# Interface changes in a nanobody designed against MraZ

The target is the transcriptional regulator MraZ from Desulfurellales, possibly a single domain of it: MLRGHFECILDDKGRIKIPSKFLETLRGSGVNTLVMTFFDQSIYAYPKNTWEELESKALNLPLTNKSARRFKRMFFSSAIDVNLDSQGRITIPQILRQLANIEKNIVVLGNLDHIELWSSQNWLQEMDLLRQDEDKLAQEIESLGIKL

The starting binder is a nanobody: EVQLVESGGGLVQPGGSLRLSCAASGFTISDYFMSWVRQAPGKGLEWIGRIYDDEFLRYNPSLKSLVTISRDNSKNTLYLQMNSLRAEDTATYYCARHKGDYTSYFNELDELDYWGQGTTVTVSS

Computed backbone of the complex, before any changes:
């Protein structure tokens, strides 16, 4: 499981070094490719094997459902494969950096089965919003059957 | 060989000021996050702050009014300026290097790979 929050620096070639804790997890599963897409103000980066499982599930979404077609267009059709280099770095595609407002300082977090890449400014705003809504979120999670 | 050598410690009176230096060798200081950490006698480690450059400088909120971290890349040296010192600031002060141009977001003492030997500051009348 991918867990942890890291502050990372984007270099002048648009690359970041993946924190060693995440590299250990990825390489332990034989993964050298991340699949990146833009979602919910950030970049979602999945290990290739996990992404392929999501693709298989997405094939079962009904073609007649408008929301399903829009979601597939947004999340799956625009995804980009990126490879780890020998130094454990990845290049973040410029289009995804533009969509996520990513600059030099990046918050990289593990979220169980994927990594999220956030601009630092957008992450601070998101953390503030989550803190303001903490009680409401706890109630919603309990309504889904998850005990906190 | 990576080395960090702290200097500038000593005895200082309450209310006084002191500047600590950390001379780095074996690596280029501007390529890494760098931290100051202290340990009071009989206490655990307390993170003071970290710097990558002028944009990426963070302090422990409880110490922010007392300290300023800076560096001189031409001298490969990290500095800690301390003002209005109190007896509770008596500690051994360490500089430490993070593993690279990344660091843990929430755990300030994580991801450190090299430490200096420390320099002792004593605040006493």
């Amino acid at each position: 499981m991918l867990r942890g929050h890291f502050e990372c620096i984007l270099d002048d070639k648009g690359r970041i070094k993946i924190p060693s804790k995440f590299l250990e997890t990825l390489r332990g599963s034989g993964v050298n490719t991340l699949v990146m897409t833009f979602f919910d103000q950030s970049i979602y980066a999945y290990p290739k094997n996990t992404w392929e499982e999501l693709e298989s599930k997405a094939l079962n979404l009904p073609l007649t459902n408008k929301s399903a077609r829009r979601f597939k267009r947004m999340f799956f059709s625009s995804a980009i494969d990126v490879n780890l280099d020998s130094q454990g770095r990845i290049t973040i595609p410029q289009i995804l950096r533009q969509l996520a407002n990513i600059e030099k300082n990046i918050v990289v977090l593990g979220n169980l089965d994927h990594i999220e890449l956030w601009s630092s400014q957008n992450w601070l705003q998101e953390m503030d919003l989550l803190r303001q809504d903490e009680d409401k979120l706890a109630q919603e999670i309990e309504s889904l059957g998850i005990k906190l | 060989e990576v080395q960090l050598v702290e200097s500038g410690g000593g005895l200082v009176q309450p209310g006084g000021s002191l500047r600590l230096s950390c001379a780095a060798s074996g690596f280029t200081i501007s390529d890494y996050f760098m931290s100051w950490v202290r340990q009071a006698p009989g206490k655990g480690l307390e993170w003071i702050g970290r710097i990558y450059d002028d944009e990426f400088l963070r302090y422990n909120p409880s110490l922010k009014s007392l300290v300023t971290i800076s560096r001189d890349n031409s001298k490969n040296t990290l500095y800690l300026q301390m003002n209005s010192l109190r007896a509770e600031d008596t500690a051994t002060y360490y500089c430490a290097r993070h593993k690279g141009d990344y660091t843990s977001y929430f755990n300030e003492l994580d991801e450190l790979d090299y430490w200096g030997q420390g320099t002792t500051v004593t605040v006493s009348s």

The site includes the target strand from His5 to Ile9, the stretch from Lys17 to Ser20, the segment from Lys104 to Val107, and helical Ser120 and Gln121. Numbering is sequential along each chain, without an antibody scheme. Below, target residues are marked as such, and all others belong to the binder. Every structure and outcome here is computed, and none comes from an assay.

## Mutant 1

The variant combining tyrosine 52 to glycine, phenylalanine 56 to tyrosine and serine 104 to aspartate shows greatly reduced predicted binding. In the starting design, Tyr52 and Phe56 of CDR2 both rest against target Ile9, and Phe56 also reaches target Lys104 and Asn105. Ser104, in CDR3, only grazes target His5 and Phe6.

The mutant cannot be placed reliably, so its contacts are unknown. Glycine removes a ring and loosens the backbone, which may contribute. The starting design remains the current lead.

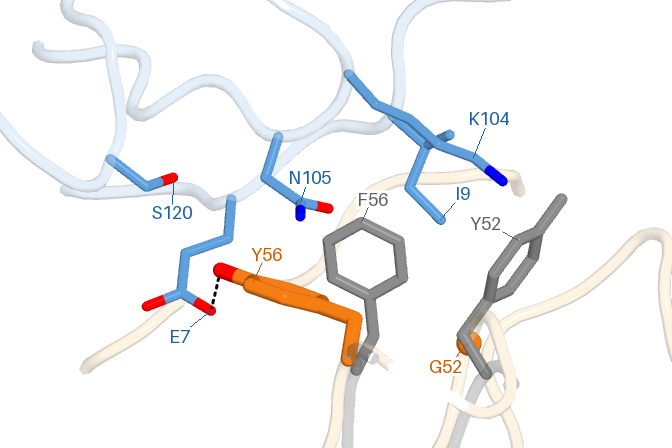
Phenylalanine 56 to tyrosine and tyrosine 52 to glycine near target Ile9, Lys104 and Asn105, with old side chains gray, new ones orange and target residues blue. Dashes in these pictures mark polar contacts in a single prediction; the text counts only contacts that most of the models share.

## Mutant 2

Think of aspartate 101 to isoleucine, serine 104 to leucine and tyrosine 105 to glutamine as a large downgrade to predicted binding. In the current lead, this part of CDR3 pairs with the target strand through backbone hydrogen bonds, including Asp101 to target Ile9 and Tyr105 to target His5. Tyr105 also lies against target His5, Phe6, Val107 and Trp123.

No dependable binding mode emerges. The new side chains may jointly unsettle the pairing, and none is kept.

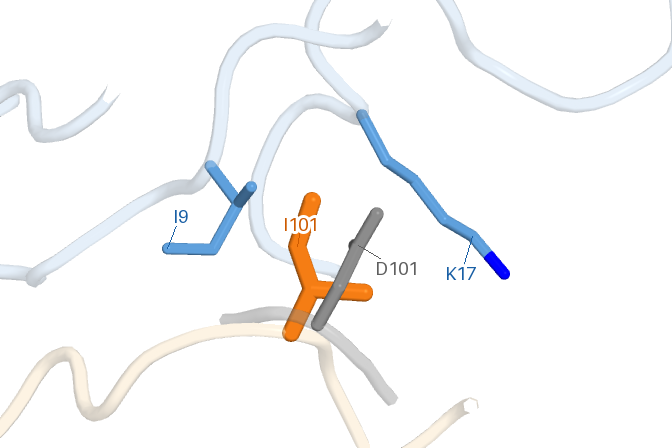
Aspartate 101 to isoleucine near target Ile9 and Lys17, with the mutant laid onto the earlier design's pose.

## Mutant 3

With aspartate 53 to asparagine and serine 104 to aspartate, affinity is predicted to increase greatly. In CDR2, position 53 exchanges a salt bridge with target Lys104 for a hydrogen bond to target Asn105, while Asp104 settles against target Phe6. Glu55 gains hydrogen bonds to target Asn105 and Ser120. Meanwhile, Phe56 leaves target Lys104, and Tyr105 leaves target Phe6 and Val107.

Removing one charge from the acidic run at 53 to 55 may help CDR2 fit this polar patch, although neither change is tested alone. This mutant becomes the current lead.

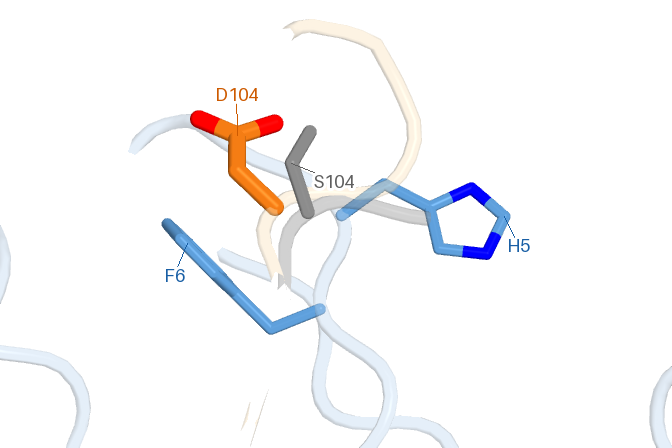
Serine 104 to aspartate beside target His5 and Phe6.

## Mutant 4

The variant with glutamate 55 to leucine, threonine 103 to alanine and aspartate 104 to glutamate shows essentially unchanged predicted binding. Leu55 still touches target Asn105 but cannot form the glutamate's hydrogen bonds to target Asn105, Ser120 and Gln121. Ala103 keeps the backbone bond to target Glu7 and loses the side-chain one.

The longer Glu104 stays on target Phe6 and reaches a salt bridge with target Lys21. Gains and losses may cancel, and the current lead stands.

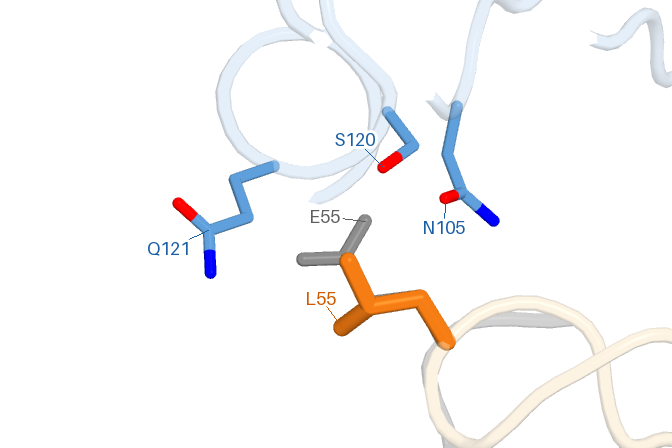
Glutamate 55 to leucine beside target Asn105, Ser120 and Gln121.

## Mutant 5

Arginine 50 to asparagine, asparagine 53 to serine and tyrosine 105 to leucine amount to a downgrade in predicted binding. The shorter CDR2 side chains lose the salt bridge from Arg50 to target Glu7 and the hydrogen bond from Asn53 to target Asn105, a residue that Glu55 also releases.

Leu105 preserves the backbone bond and packing at target His5 and adds contact with target Phe6. The polar losses therefore seem the likelier cause, and the changes are dropped.

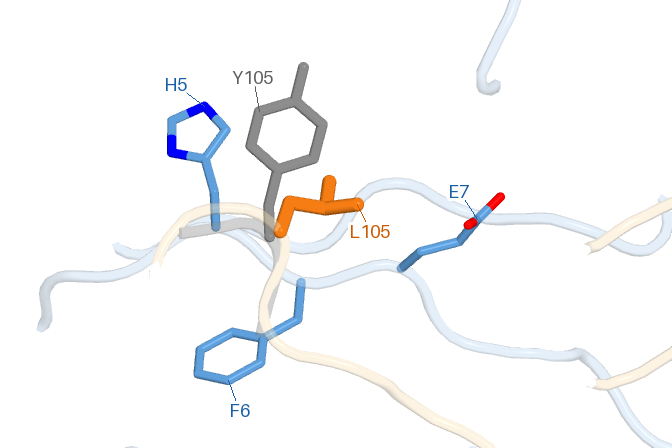
Tyrosine 105 to leucine beside target His5, Phe6 and Glu7.

## Mutant 6

With tyrosine 52 to phenylalanine, threonine 103 to valine and aspartate 110 to glutamate, affinity is expected to increase. Phe52 stays on target Ile9 and also meets target Lys104. Val103 gives up the hydroxyl's hydrogen bond to target Glu7 but retains the backbone bond, and its branched shape generally suits a strand. Position 110, in CDR3, has no lasting contact before or after.

Better nonpolar packing is a plausible reason, but the credit cannot be divided. All three changes enter the current lead.

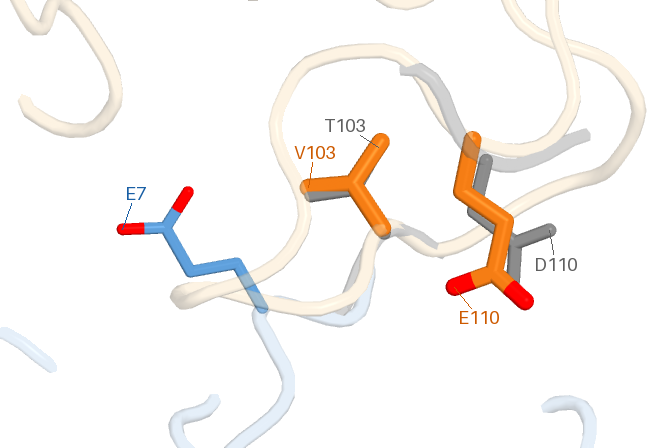
Threonine 103 to valine and aspartate 110 to glutamate, shown with target Glu7.

## Mutant 7

The variant carrying phenylalanine 56 to tyrosine and tyrosine 102 to asparagine shows much weaker predicted binding. Tyr56 forms hydrogen bonds to the backbone of target Cys8 and Ile106 but loses packing against target Ile106, Val107 and Ser120.

In CDR3, Tyr102 spans target Phe6, Cys8, Lys17 and Pro19 and hydrogen-bonds to target Ser20. The smaller Asn102 covers only target Cys8 and Pro19, with a bond to the backbone of target Lys17. The new hydrogen bonds apparently fail to repay these losses, and neither change is kept.

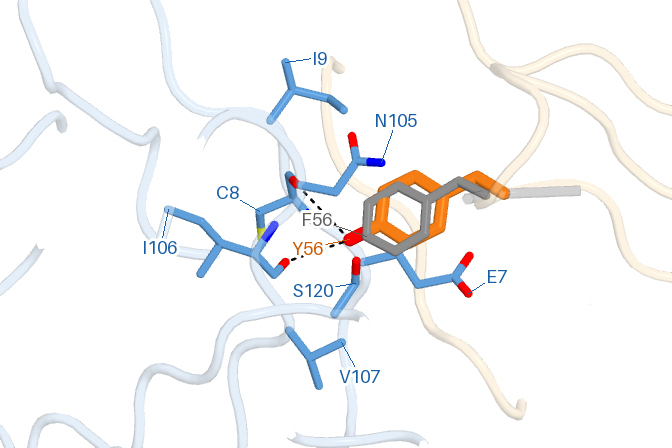
Phenylalanine 56 to tyrosine among target Cys8, Ile9, Ile106 and Val107.

## Mutant 8

Think of phenylalanine 52 to methionine and valine 103 to arginine as a downgrade to modelled binding. Met52 holds target Ile9 but loses target Lys104. Arg103 keeps the backbone bond to target Glu7 without forming a salt bridge to it.

Both replacements are more flexible and add no contact, which may explain the decline. The current lead is retained.

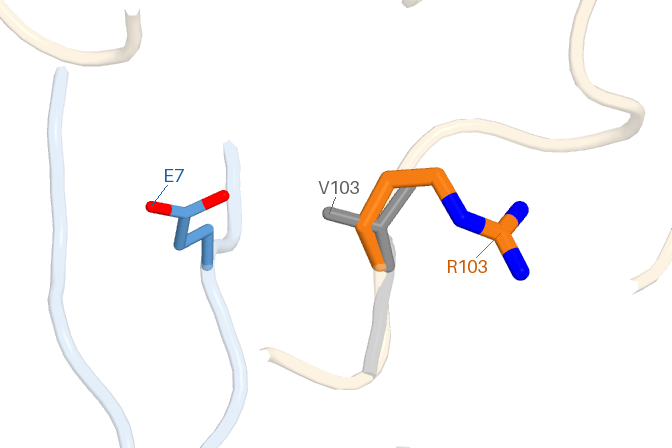
Valine 103 to arginine beside target Glu7.

## Mutant 9

After phenylalanine 33 to tyrosine, phenylalanine 52 to methionine and tyrosine 102 to histidine, affinity is predicted to fall sharply. Tyr33, in CDR1, maintains packing against target Glu7 and Ile9 and adds a hydrogen bond to the backbone of target Glu7, which also gains a salt bridge from Arg58. Met52 again loses target Lys104.

His102 still bonds to the backbone of target Ser20 but loses the bond to its side chain, along with packing against target Phe6 and Lys17. The smaller ring may cover this patch too poorly. The mutant is set aside.

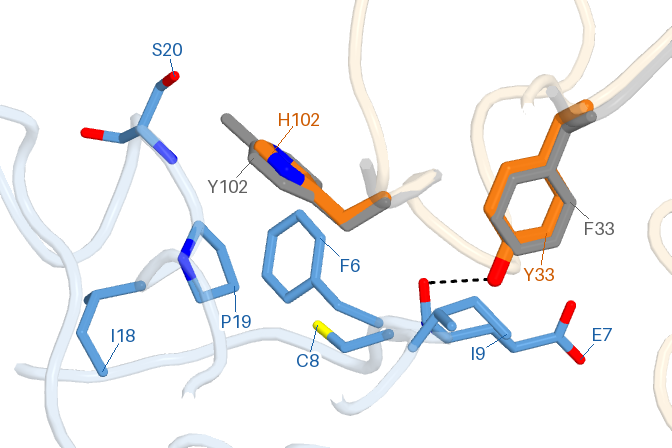
Tyrosine 102 to histidine and phenylalanine 33 to tyrosine near target Phe6, Glu7, Pro19 and Ser20.

## Mutant 10

The variant with arginine 58 to lysine, tyrosine 102 to phenylalanine and tyrosine 105 to lysine shows greatly reduced predicted binding. In the current lead, Arg58 of CDR2 only brushes target Glu7, Tyr102 bonds to target Ser20, and Tyr105 lies against target His5 and Glu7.

The changes remove a hydroxyl at 102 and a ring at 105, but the resulting complex is too uncertain to show which matters. The current lead stands.

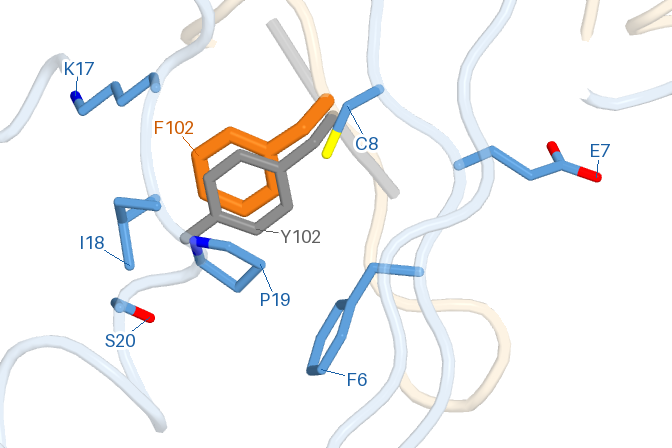
Tyrosine 102 to phenylalanine near target Phe6, Lys17, Pro19 and Ser20.

## Mutant 11

Phenylalanine 52 to tyrosine, valine 103 to threonine and tyrosine 105 to arginine together downgrade predicted binding. Tyr52 loses target Lys104, Thr103 keeps the backbone bond to target Glu7, and Phe56 slips off target Val107. Arg105 preserves the tyrosine's contacts and, like Arg58, gains a salt bridge to target Glu7.

Two changes reverse parts of mutant 6, so the result fits a preference for nonpolar residues at one or both positions. The extra salt bridges do not rescue the design, and nothing is carried forward.

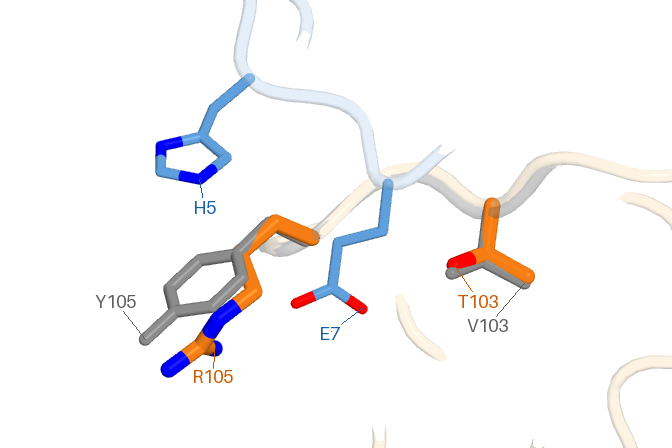
Tyrosine 105 to arginine and valine 103 to threonine beside target His5 and Glu7.

## Mutant 12

With phenylalanine 33 to methionine, arginine 50 to glutamine and glutamate 55 to isoleucine, affinity is expected to drop steeply. Met33 still touches target Glu7 and Ile9, but Gln50 offers target Glu7 only a neutral hydrogen bond in place of a salt bridge. Ile55 loses the bonds to target Ser120 and Gln121, and Phe56 loses target Val107.

New links from Arg58, Glu110 and Glu111 to target Glu7, Lys21 and Ser20, respectively, do not compensate. Because mutant 4 tolerates a nonpolar residue at 55, the loss of Arg50 is the stronger suspect. The current lead is unchanged.

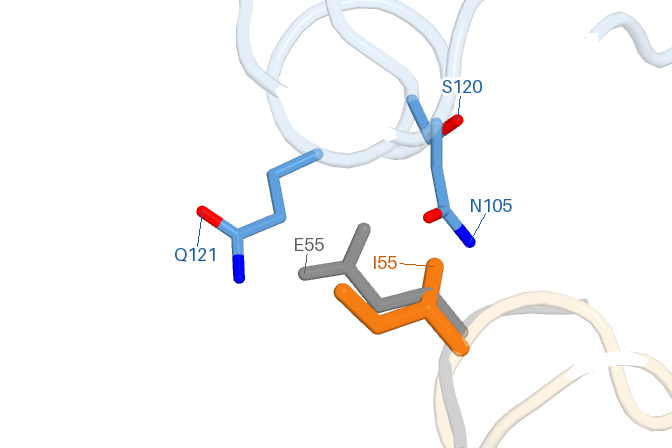
Glutamate 55 to isoleucine beside target Asn105, Ser120 and Gln121.

## Mutant 13

The variant combining aspartate 54 to glutamate, histidine 98 to tyrosine and glycine 100 to aspartate shows improved predicted binding. None of the original residues holds a steady contact with the target, nor does Glu54 in CDR2 or Tyr98 in CDR3. Asp100, however, adds a carboxylate that forms a salt bridge with target Lys17.

This charge pair is the simplest explanation, although the other changes could help by shaping the loops. All three pass into the current lead.

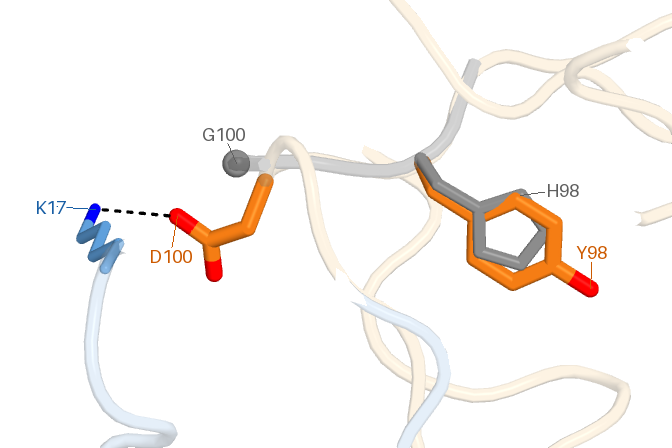
Glycine 100 to aspartate and histidine 98 to tyrosine, shown with target Lys17.

## Mutant 14

Think of phenylalanine 33 to alanine, tyrosine 102 to phenylalanine and tyrosine 105 to threonine as a large downgrade to computed binding. Ala33 no longer reaches target Glu7 and Ile9. Phe102 still packs broadly but has no hydroxyl to bond with target Ser20, and Glu55 loses target Gln121.

Thr105 keeps its backbone pairing and adds hydrogen bonds to target His5, so the losses at 33 and 102 seem more likely to be responsible. The changes are discarded.

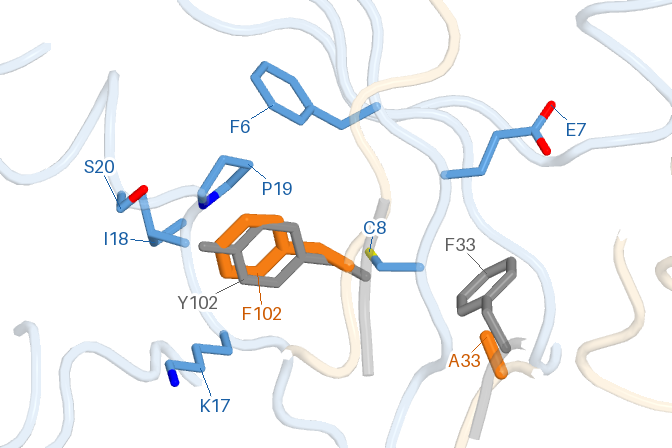
Tyrosine 102 to phenylalanine and phenylalanine 33 to alanine near target Glu7, Ile9, Pro19 and Ser20.

## Mutant 15

After phenylalanine 56 to histidine, tyrosine 102 to arginine and phenylalanine 106 to proline, affinity is predicted to decrease greatly. His56 retains packing only against target Ile9 and hydrogen-bonds to target Asn105. Arg102 leaves the tyrosine's patch for target Ile9 and Asp11, and Pro106 loses a marginal CDR3 contact with target His5.

The binder shifts, bringing Asp100 to target Ser20 and breaking the links from Arg50 to target Glu7 and from Asn53 to target Asn105. This suggests that the replaced rings help fix its orientation. The current lead stays.

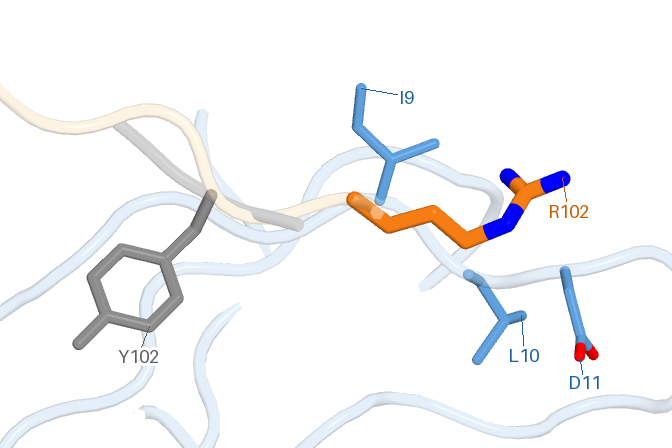
Tyrosine 102 to arginine near target Ile9, Leu10 and Asp11, with the old binder laid onto the new pose.

## Mutant 16

The variant with phenylalanine 52 to leucine, phenylalanine 56 to histidine and valine 103 to histidine shows far weaker predicted binding. In the current lead, both phenylalanines cover target Ile9, Phe56 extends to target Ile106 and Val107, and Val103 pairs with the backbone of target Glu7.

No trustworthy arrangement is obtained for the mutant, so poorer nonpolar coverage is only a possible explanation. None of the changes is adopted.

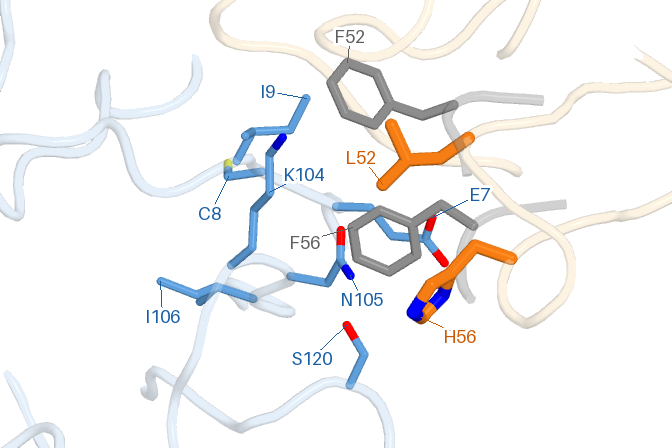
Phenylalanine 56 to histidine and phenylalanine 52 to leucine near target Ile9, Lys104, Asn105 and Ile106.

## Final design and target preferences

The best design is mutant 13: EVQLVESGGGLVQPGGSLRLSCAASGFTISDYFMSWVRQAPGKGLEWIGRIFNEEFLRYNPSLKSLVTISRDNSKNTLYLQMNSLRAEDTATYYCARYKDDYVDYFNELEELDYWGQGTTVTVSS

It differs from the start by Phe52, Asn53, Glu54, Tyr98, Asp100, Val103, Asp104 and Glu110. Its predicted binding is far better, and its interface is modelled with confidence.

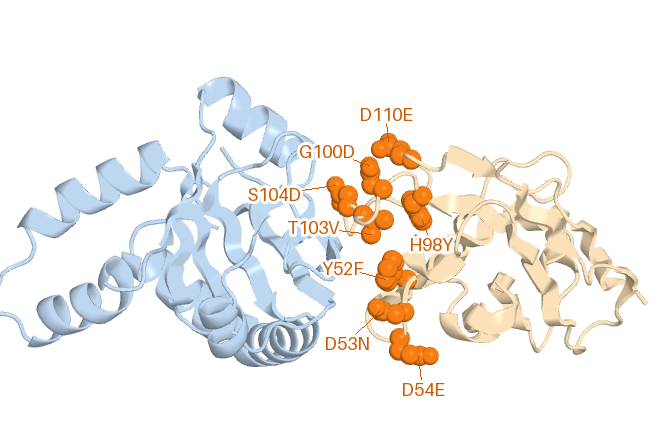
The final complex, with the target pale blue, the binder pale orange and side chains that differ from the start as orange spheres.

The predictions favor a CDR3 that pairs with target Glu7 and His5 through the backbone at 103 and 105, with valine and tyrosine in the best combination. Around it, they favor aromatic packing: Phe33, Phe52 and Phe56 gather on target Ile9, while Tyr102 covers target Phe6, Cys8, Lys17 and Pro19 and bonds to target Ser20. The preferred polar partners are Arg50 for target Glu7, Asp100 for target Lys17, and Asn53 and Glu55 for the patch formed by target Asn105, Ser120 and Gln121. Position 104 appears to accept either acidic residue.

Every mutant that replaces Phe33, Arg50, Phe56, Tyr102 or Tyr105 fares worse, although always alongside other changes. The predictions therefore argue against shrinking these rings, making Phe56 more polar, removing the Tyr102 hydroxyl or neutralizing Arg50, even when new hydrogen bonds or salt bridges appear elsewhere.